The surface our binder covers is made of two helical stretches of the target and the loops that follow them, a mix of hydrophobic, polar and charged side chains. The target is a bacterial carboxymuconolactone decarboxylase-like domain-containing protein, and we approach it with a helical minibinder of 69 residues.

Here is the target: MARIPLIEQRNQVEPGGEAAFDLIAESRGKVLGPFAALLHSPELAGRTAHLGAYIRFESGLSGEIRELAILTVARQMDCRYEWAMHVPLARKAGVREEAIIAIRAHRAPAGLTDDEAQIVGYVSQLLASHRVDEETYRALEARLGLRALVELTATAGYYGMIACTLNAFDVMPGPADERLPV

And here is the starting binder: DPELRALHQRLFALGRKARRTGSEADIDEALEFAKNAPPEVKRQAVLVFYYDVGSPSALARYLAILRSQ

Computed backbone of the complex, before any changes:
């Protein structure tokens, strides 16, 4: 059970927060997971949803690259909820099952293609050692260009914030969802 | 999906233009685009009218369009 009440229905939001609830429910179809926690701060939740919409829908990153980055964040942050929600999305975006297995098991870069290892390595270095080495940085800048590299970096940070929210408040996936051993 | 991504990008750009100019013509263009957009793009337009356009009246007009469809 989460450490805080999850705001999943309109009547659960504090007075004055109804507009933010409605924006999130309308734009995402329902209020679940991190937004159910964030809606204890309605203005924050709305702005988080707005930035998330850029990352998911306006950014030039391919779905495959975006989902590789998100799974890497979920693994690095030990975030069970984020992992469970994004494994199916990663599959739909074309992420190879072997890559998902490798990331889950902390075996990267073993089992990854060179292109996958660049993404996973970049995000892993950033989150674990807080710096990206010159070789990894230059390879991805040359491959993606500066705009997409900035967007990849921001995607990692954004989903890091989401993972912090999920982990801090013990928001857990369902029993039938993809498992992340921690 | 490249085609859906292009539509999202166009929607956000129209919203930013409407905010930048403040003109009713630009607001009307954003509304007409969102009115004719696929369902996924229509969902995101709520955020665009609230945050990017920043006009309560434009948001109210968009929600009325959604209700009528």
């Amino acid at each position: 059970m989460a450490r805080i009440p999850l705001i999943e229905q309109r009547n659960q939001v504090e007075p004055g927060g109804e507009a933010a609830f409605d924006l999130i429910a309308e734009s995402r179809g329902k209020v679940l997971g991190p937004f159910a926690a964030l809606l204890h701060s309605p203005e924050l939740a709305g702005r988080t949803a707005h930035l998330g919409a850029y990352i998911r829908f306006e950014s030039g990153l391919s779905g495959e690259i975006r989902e590789l980055a998100i799974l890497t964040v979920a693994r690095q942050m030990d975030c069970r909820y984020e992992w469970a929600m994004h494994v199916p999305l990663a599959r739909k975006a074309g992420v190879r099952e072997e890559a998902i297995i490798a990331i889950r098991a902390h075996r990267a870069p073993a089992g990854l293609t060179d292109d996958e290892a660049q993404i996973v390595g970049y995000v892993s270095q950033l989150l674990a050692s807080h710096r990206v080495d010159e070789e990894t940085y230059r390879a991805l800048e040359a491959r993606l260009g500066l705009r997409a590299l900035v967007e990849l970096t921001a995607t990692a940070g954004y989903y890091g914030m989401i993972a912090c929210t999920l982990n801090a408040f013990d928001v857990m996936p369902g029993p039938a969802d993809e498992r992340l051993p921690v | 999906d490249p085609e859906l991504r292009a539509l999202h990008q166009r929607l956000f750009a129209l919203g930013r233009k409407a905010r930048r100019t403040g003109s009713e013509a630009d607001i009307d263009e954003a509304l007409e685009f969102a009115k004719n957009a696929p369902p996924e793009v229509k969902r995101q337009a709520v955020l665009v009218f609230y945050y990017d356009v920043g006009s309560p009246s434009a948001l109210a007009r968009y929600l009325a369009i959604l209700r009528s469809q």

On the target, one stretch runs through L23, E26 and S27, and the other from G46 past H50 to F57 and E58. Every structure and change in binding we discuss is a computational prediction, not an observation. We begin with a design the model cannot place on the target with confidence, and make each round's substitutions on the running best.

## Round 1: H8F

We start with H8F, in the binder's first helix. Without a reliable starting pose, we cannot say what the histidine touches.

H8F, compared with the starting design, is predicted to enhance affinity for the target. The complex now has a credible pose, with the new ring against the target's F57. Phenylalanine is more hydrophobic than histidine and probably makes a better partner for that aromatic side chain. We keep it.

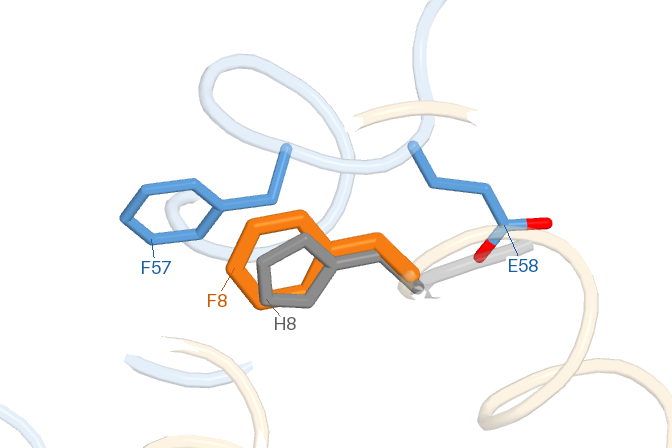
H8F beside the target's F57 and E58, with the old side chain gray, the new one orange and target residues blue. Here and below, any dashes link polar atoms that lie close in one sampled model; only those that persist from model to model count as bonds in the text.

## Round 2: F8W

Next, F8W enlarges the binder ring that rests on the target's F57.

With F8W, the modelled binder holds the target less firmly, and its placement becomes uncertain. Of the three rings tried here, phenylalanine seems the best fit, with histidine perhaps too polar and tryptophan too bulky. F8 stays.

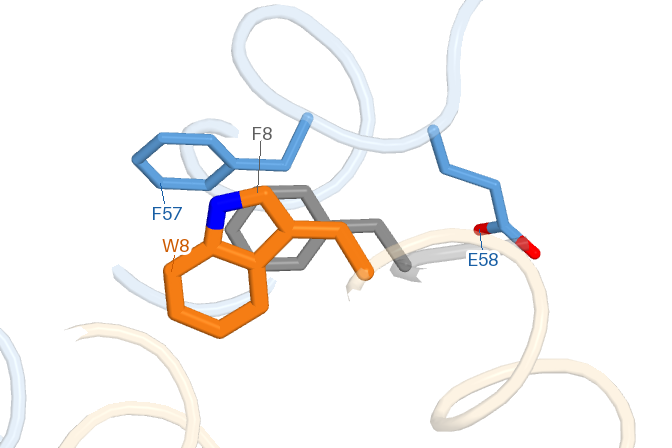
F8W with the target's F57 and E58.

## Round 3: R43Y

We move to the binder's third helix for R43Y. The arginine lies against the target's S27.

R43Y is predicted to strongly disfavor binding, and no dependable pose emerges. A flexible, charged chain may suit this polar edge better than a stiff ring does. We retain the arginine.

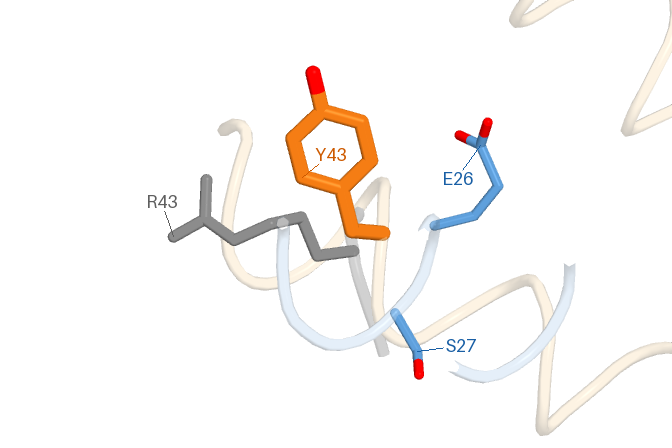
R43Y near the target's E26 and S27.

## Round 4: D52Y

Further along that helix, D52Y replaces an aspartate that hydrogen bonds to the target's H50.

D52Y leaves us with a much weaker binder in the prediction, one the model cannot position reliably. A short carboxylate is a natural partner for histidine, and tyrosine probably cannot put its hydroxyl in the same place. D52 remains.

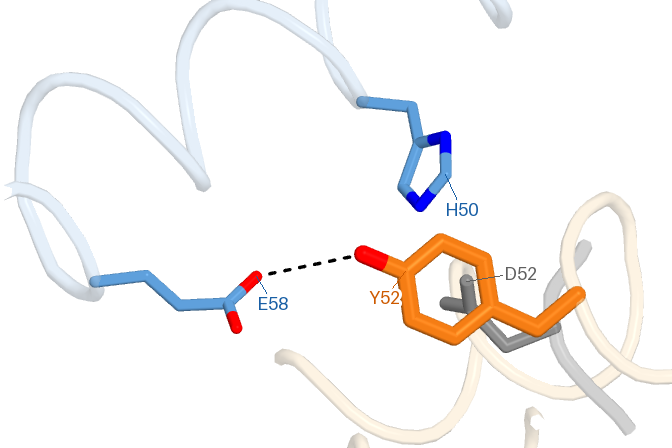
D52Y alongside the target's H50 and E58.

## Round 5: R5F

Back in the first helix, we have R5F. The binder's arginine only grazes the target's F57 and the loop from S59 to S62.

The model suggests that R5F leaves affinity lower than before, with no clear pose. Such light contacts explain little, though a loop with exposed backbone may prefer a hydrogen bond donor to a hydrophobic ring. We stay with R5.

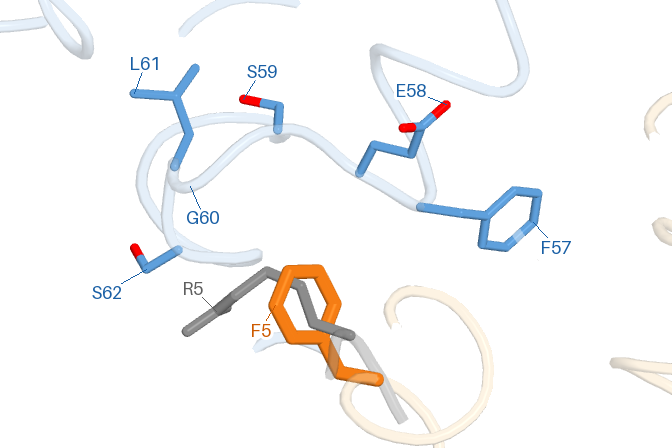
R5F by the target's F57, E58 and the loop from S59 to S62.

## Round 6: Y51Q

Now consider Y51Q, in the third helix. This binder tyrosine lies across the target's G46, R47 and H50, and hydrogen bonds to the backbone of the first two.

Predicted affinity after Y51Q stands far below that of the running best, and the pose is no longer trustworthy. Glycine leaves an open patch on a helix, which a flat ring can cover while its hydroxyl reaches the backbone. Glutamine can hydrogen bond, but presumably cannot supply that broad face. Y51 stays.

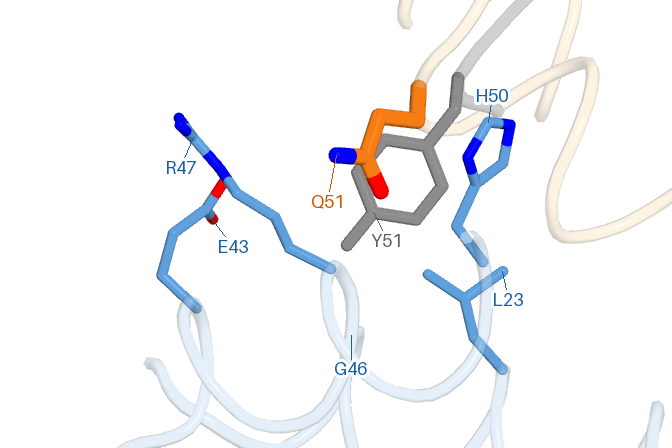
Y51Q among the target's L23, E43, G46, R47 and H50.

## Round 7: D52S

D52S returns us to the binder aspartate that bonds with the target's H50, this time with a small polar replacement.

D52S, compared with the running best, is predicted to reduce affinity sharply, leaving the binder without a settled position. Serine and tyrosine both offer a hydroxyl, and neither stands in for aspartate. The carboxylate's charge and reach therefore look important, and we keep D52.

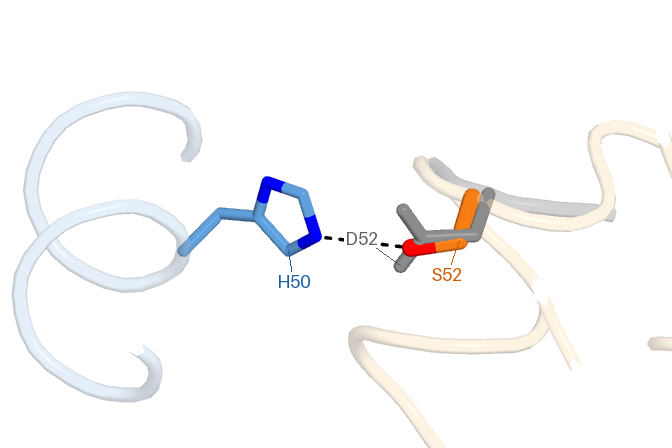
D52S next to the target's H50.

## Round 8: Y50H

Y50H changes a tyrosine in the binder's third helix that leans on the target's L23.

With Y50H, the binder is expected to hold the target more firmly. Its histidine touches the same leucine, so the contacts do not explain the gain. Perhaps the smaller ring sits more comfortably there. Y50H joins the running best.

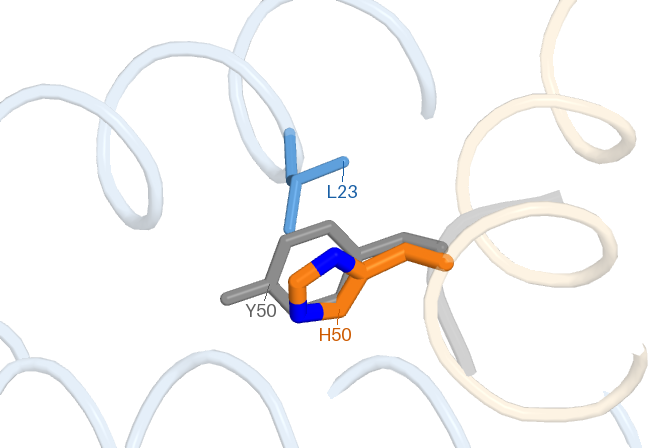
Y50H with the target's L23.

## Round 9: L63R

In the binder's fourth helix, L63R replaces a leucine that has no lasting contact with the target.

L63R favors binding in the model. The arginine forms a salt bridge with the target's E26, while the binder's L47 loses its contact with the target's A49. A long, positive side chain reaches an acid that leucine cannot pair with, which likely outweighs that loss. We carry R63 forward.

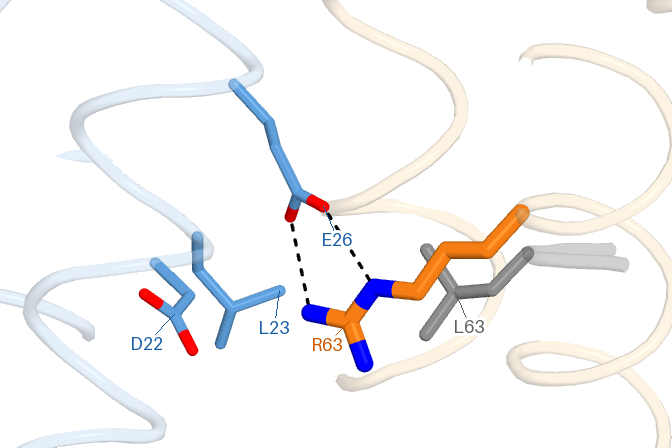
L63R near the target's D22, L23 and E26.

## Round 10: R5L, F12N and Y51S

Here three binder substitutions arrive together: R5L, F12N and Y51S. R5 brushes the target from F57 to S62, and F12, in the first helix, rests on the target's A53 and E58. Y51 covers the target's G46, R47 and H50, with its backbone hydrogen bonds.

The trio leaves a far weaker predicted binder, with no convincing pose. Removing two interface rings is a plausible cause, and the result agrees with our earlier rounds at positions 5 and 51, but we cannot blame any single substitution. We take none of them.

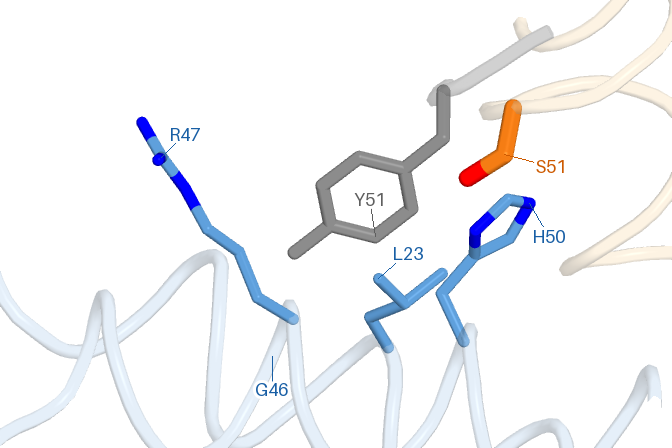
Y51S with the target's L23, G46, R47 and H50.

## Round 11: F12Y

F12Y adds just a hydroxyl to the binder ring lying on the target's A53 and E58.

The model suggests that F12Y leaves affinity much lower than before. The ring now meets the target's F57 and E58, having left A53. The binder's Q9 loses its packing and backbone hydrogen bond with the target's E58, and the binder's Q44 loses its bond to the backbone of the target's S27.

The binder's R5 gains a hydrogen bond to the backbone of the target's S59, but like charges also draw close: binder R5 to target R66, and binder D52 to target E58. This spot apparently has little room for a polar group, and accommodating one may shift the whole interface. F12 stays.

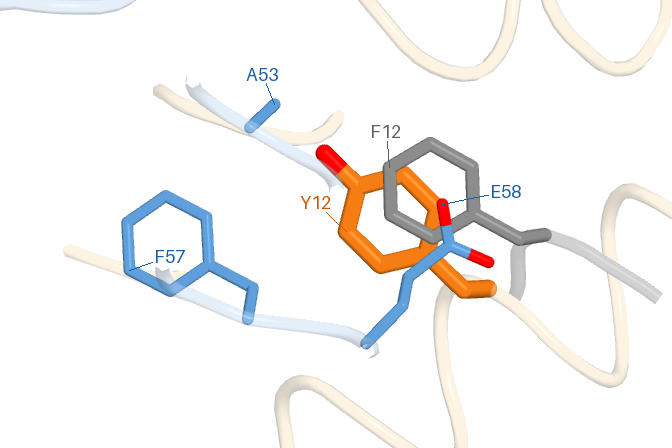
F12Y beside the target's A53, F57 and E58.

## Round 12: Q9R, A45G and S57E

This round combines Q9R, A45G and S57E, in the binder's first, third and fourth helices. Q9 lies against the target's E58 and hydrogen bonds to its backbone, while the other two make no persistent contact.

Computed affinity after these substitutions stands above that of the running best. R9 keeps both of the glutamine's interactions, and the binder's G45 and E57 still have no steady partner. Elsewhere, binder R5 gains a hydrogen bond to the backbone of target G60, and binder L47 loses contact with target H50. A positive charge near E58 could help, but no variant separates the three substitutions, so we adopt them as a group.

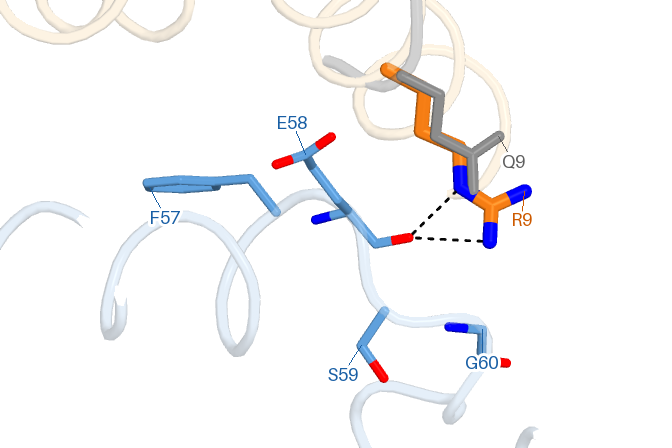
Q9R with the target's F57, E58, S59 and G60.

## Round 13: Q44P

Q44P falls in the binder's third helix. The glutamine spans both stretches of the site, hydrogen bonding to the backbone of the target's S27 and touching its F57.

Q44P, compared with the running best, is predicted to reduce affinity greatly, and the model loses confidence in the pose. Proline has no side-chain donor for that bond and may also distort the helix. We keep Q44.

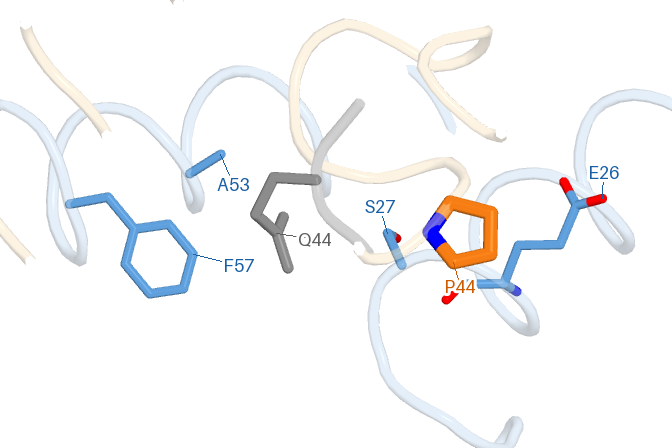
Q44P, laid onto the earlier design's pose, with the target's E26, S27, A53 and F57.

## Round 14: R16K

R16K swaps one positive residue for another in the binder's first helix, where the arginine forms a salt bridge with the target's E58.

With R16K, the modelled binder holds the target less firmly. Lysine still makes the salt bridge, so charge alone does not account for the difference. Arginine's broad, planar tip may engage the carboxylate better. R16 remains.

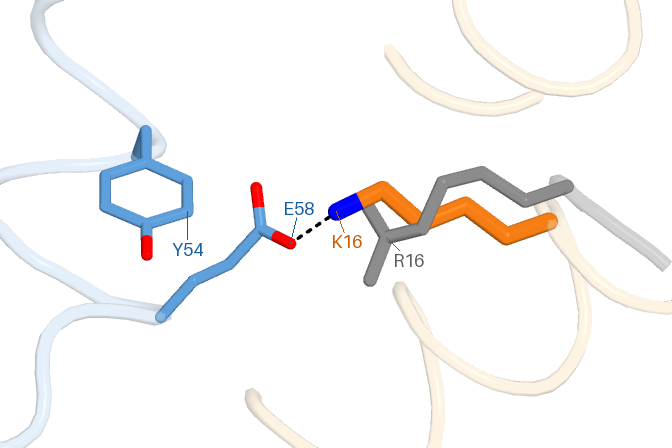
R16K near the target's Y54 and E58.

## Round 15: R43Y

We meet R43Y again, on a running best that has changed since round 3. The binder's arginine still rests against the target's S27.

R43Y disfavors binding in the prediction, though less severely than before. This time a pose survives, with tyrosine touching S27, but the binder's R5 loses its hydrogen bond to the backbone of the target's G60. The ring may nudge the binder enough to disturb that distant contact. Arginine comes out ahead in both settings, and we keep it.

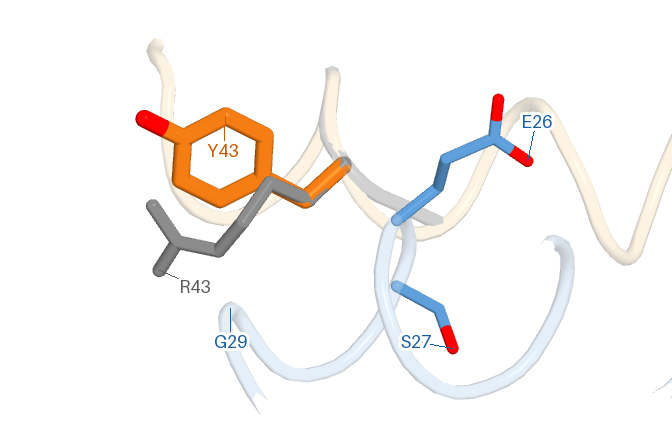
R43Y beside the target's E26, S27 and G29.

## Round 16: V53A

V53A trims a valine in the binder's third helix that has no consistent contact with the target.

V53A leaves us with a stronger predicted binder. The alanine has no steady partner either, so contacts offer no explanation. Alanine suits a helix better than branched valine does, and might stabilize the segment carrying the binder's Y51 and D52. We adopt it.

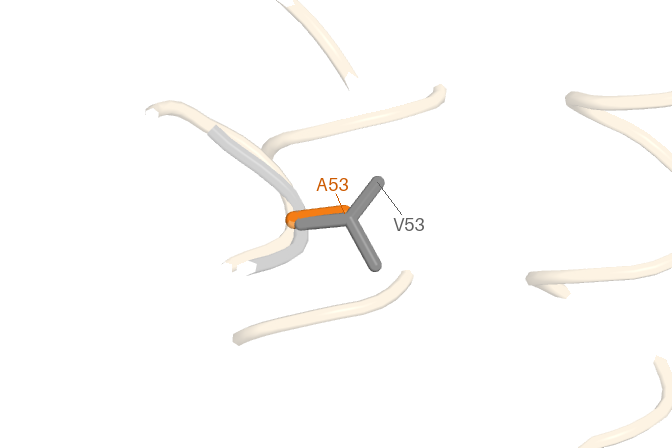
V53A, with no target residue close enough to be drawn.

## The resulting design

That gives us the best design overall, carrying H8F, Q9R, A45G, Y50H, V53A, S57E and L63R. It is predicted to bind far better than the start, and the model is confident of its interface.

Here is its sequence: DPELRALFRRLFALGRKARRTGSEADIDEALEFAKNAPPEVKRQGVLVFHYDAGSPEALARYRAILRSQ

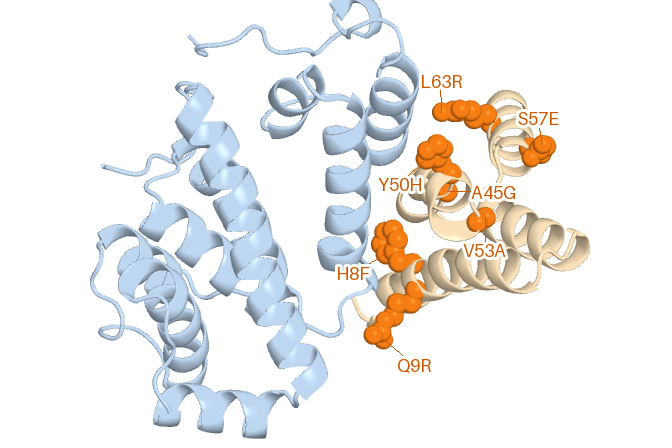
The final complex, with the target pale blue, the binder pale orange and the side chains that differ from the start as orange spheres.

## What this target wants

From the binder's first helix, the predictions favor phenylalanine at position 8, against the target's F57, and at position 12, against its A53 and E58. Arginines surround these rings. R16 pairs with the target's E58, R9 bonds to that residue's backbone, and R5 reaches the target's loop, bonding in the final design to the backbone of L61.

From the third helix, they favor Y51 lying across the target's G46 and R47, D52 bonded to the target's H50, and R43 and Q44 at the target's S27. The binder's H50 supplies a compact ring against the target's L23, while its V46 and L47 add packing that we have not tested by substitution. From the fourth helix, R63 offers a positive charge to the target's E26.

The predictions argue against enlarging F8, adding a hydroxyl to F12, shrinking Y51, removing the D52 carboxylate, or placing rings at binder positions 5 and 43, lysine at 16 or proline at 44. Away from the interface, they favor alanine over valine at binder position 53, a reminder that a residue can matter without a steady contact of its own.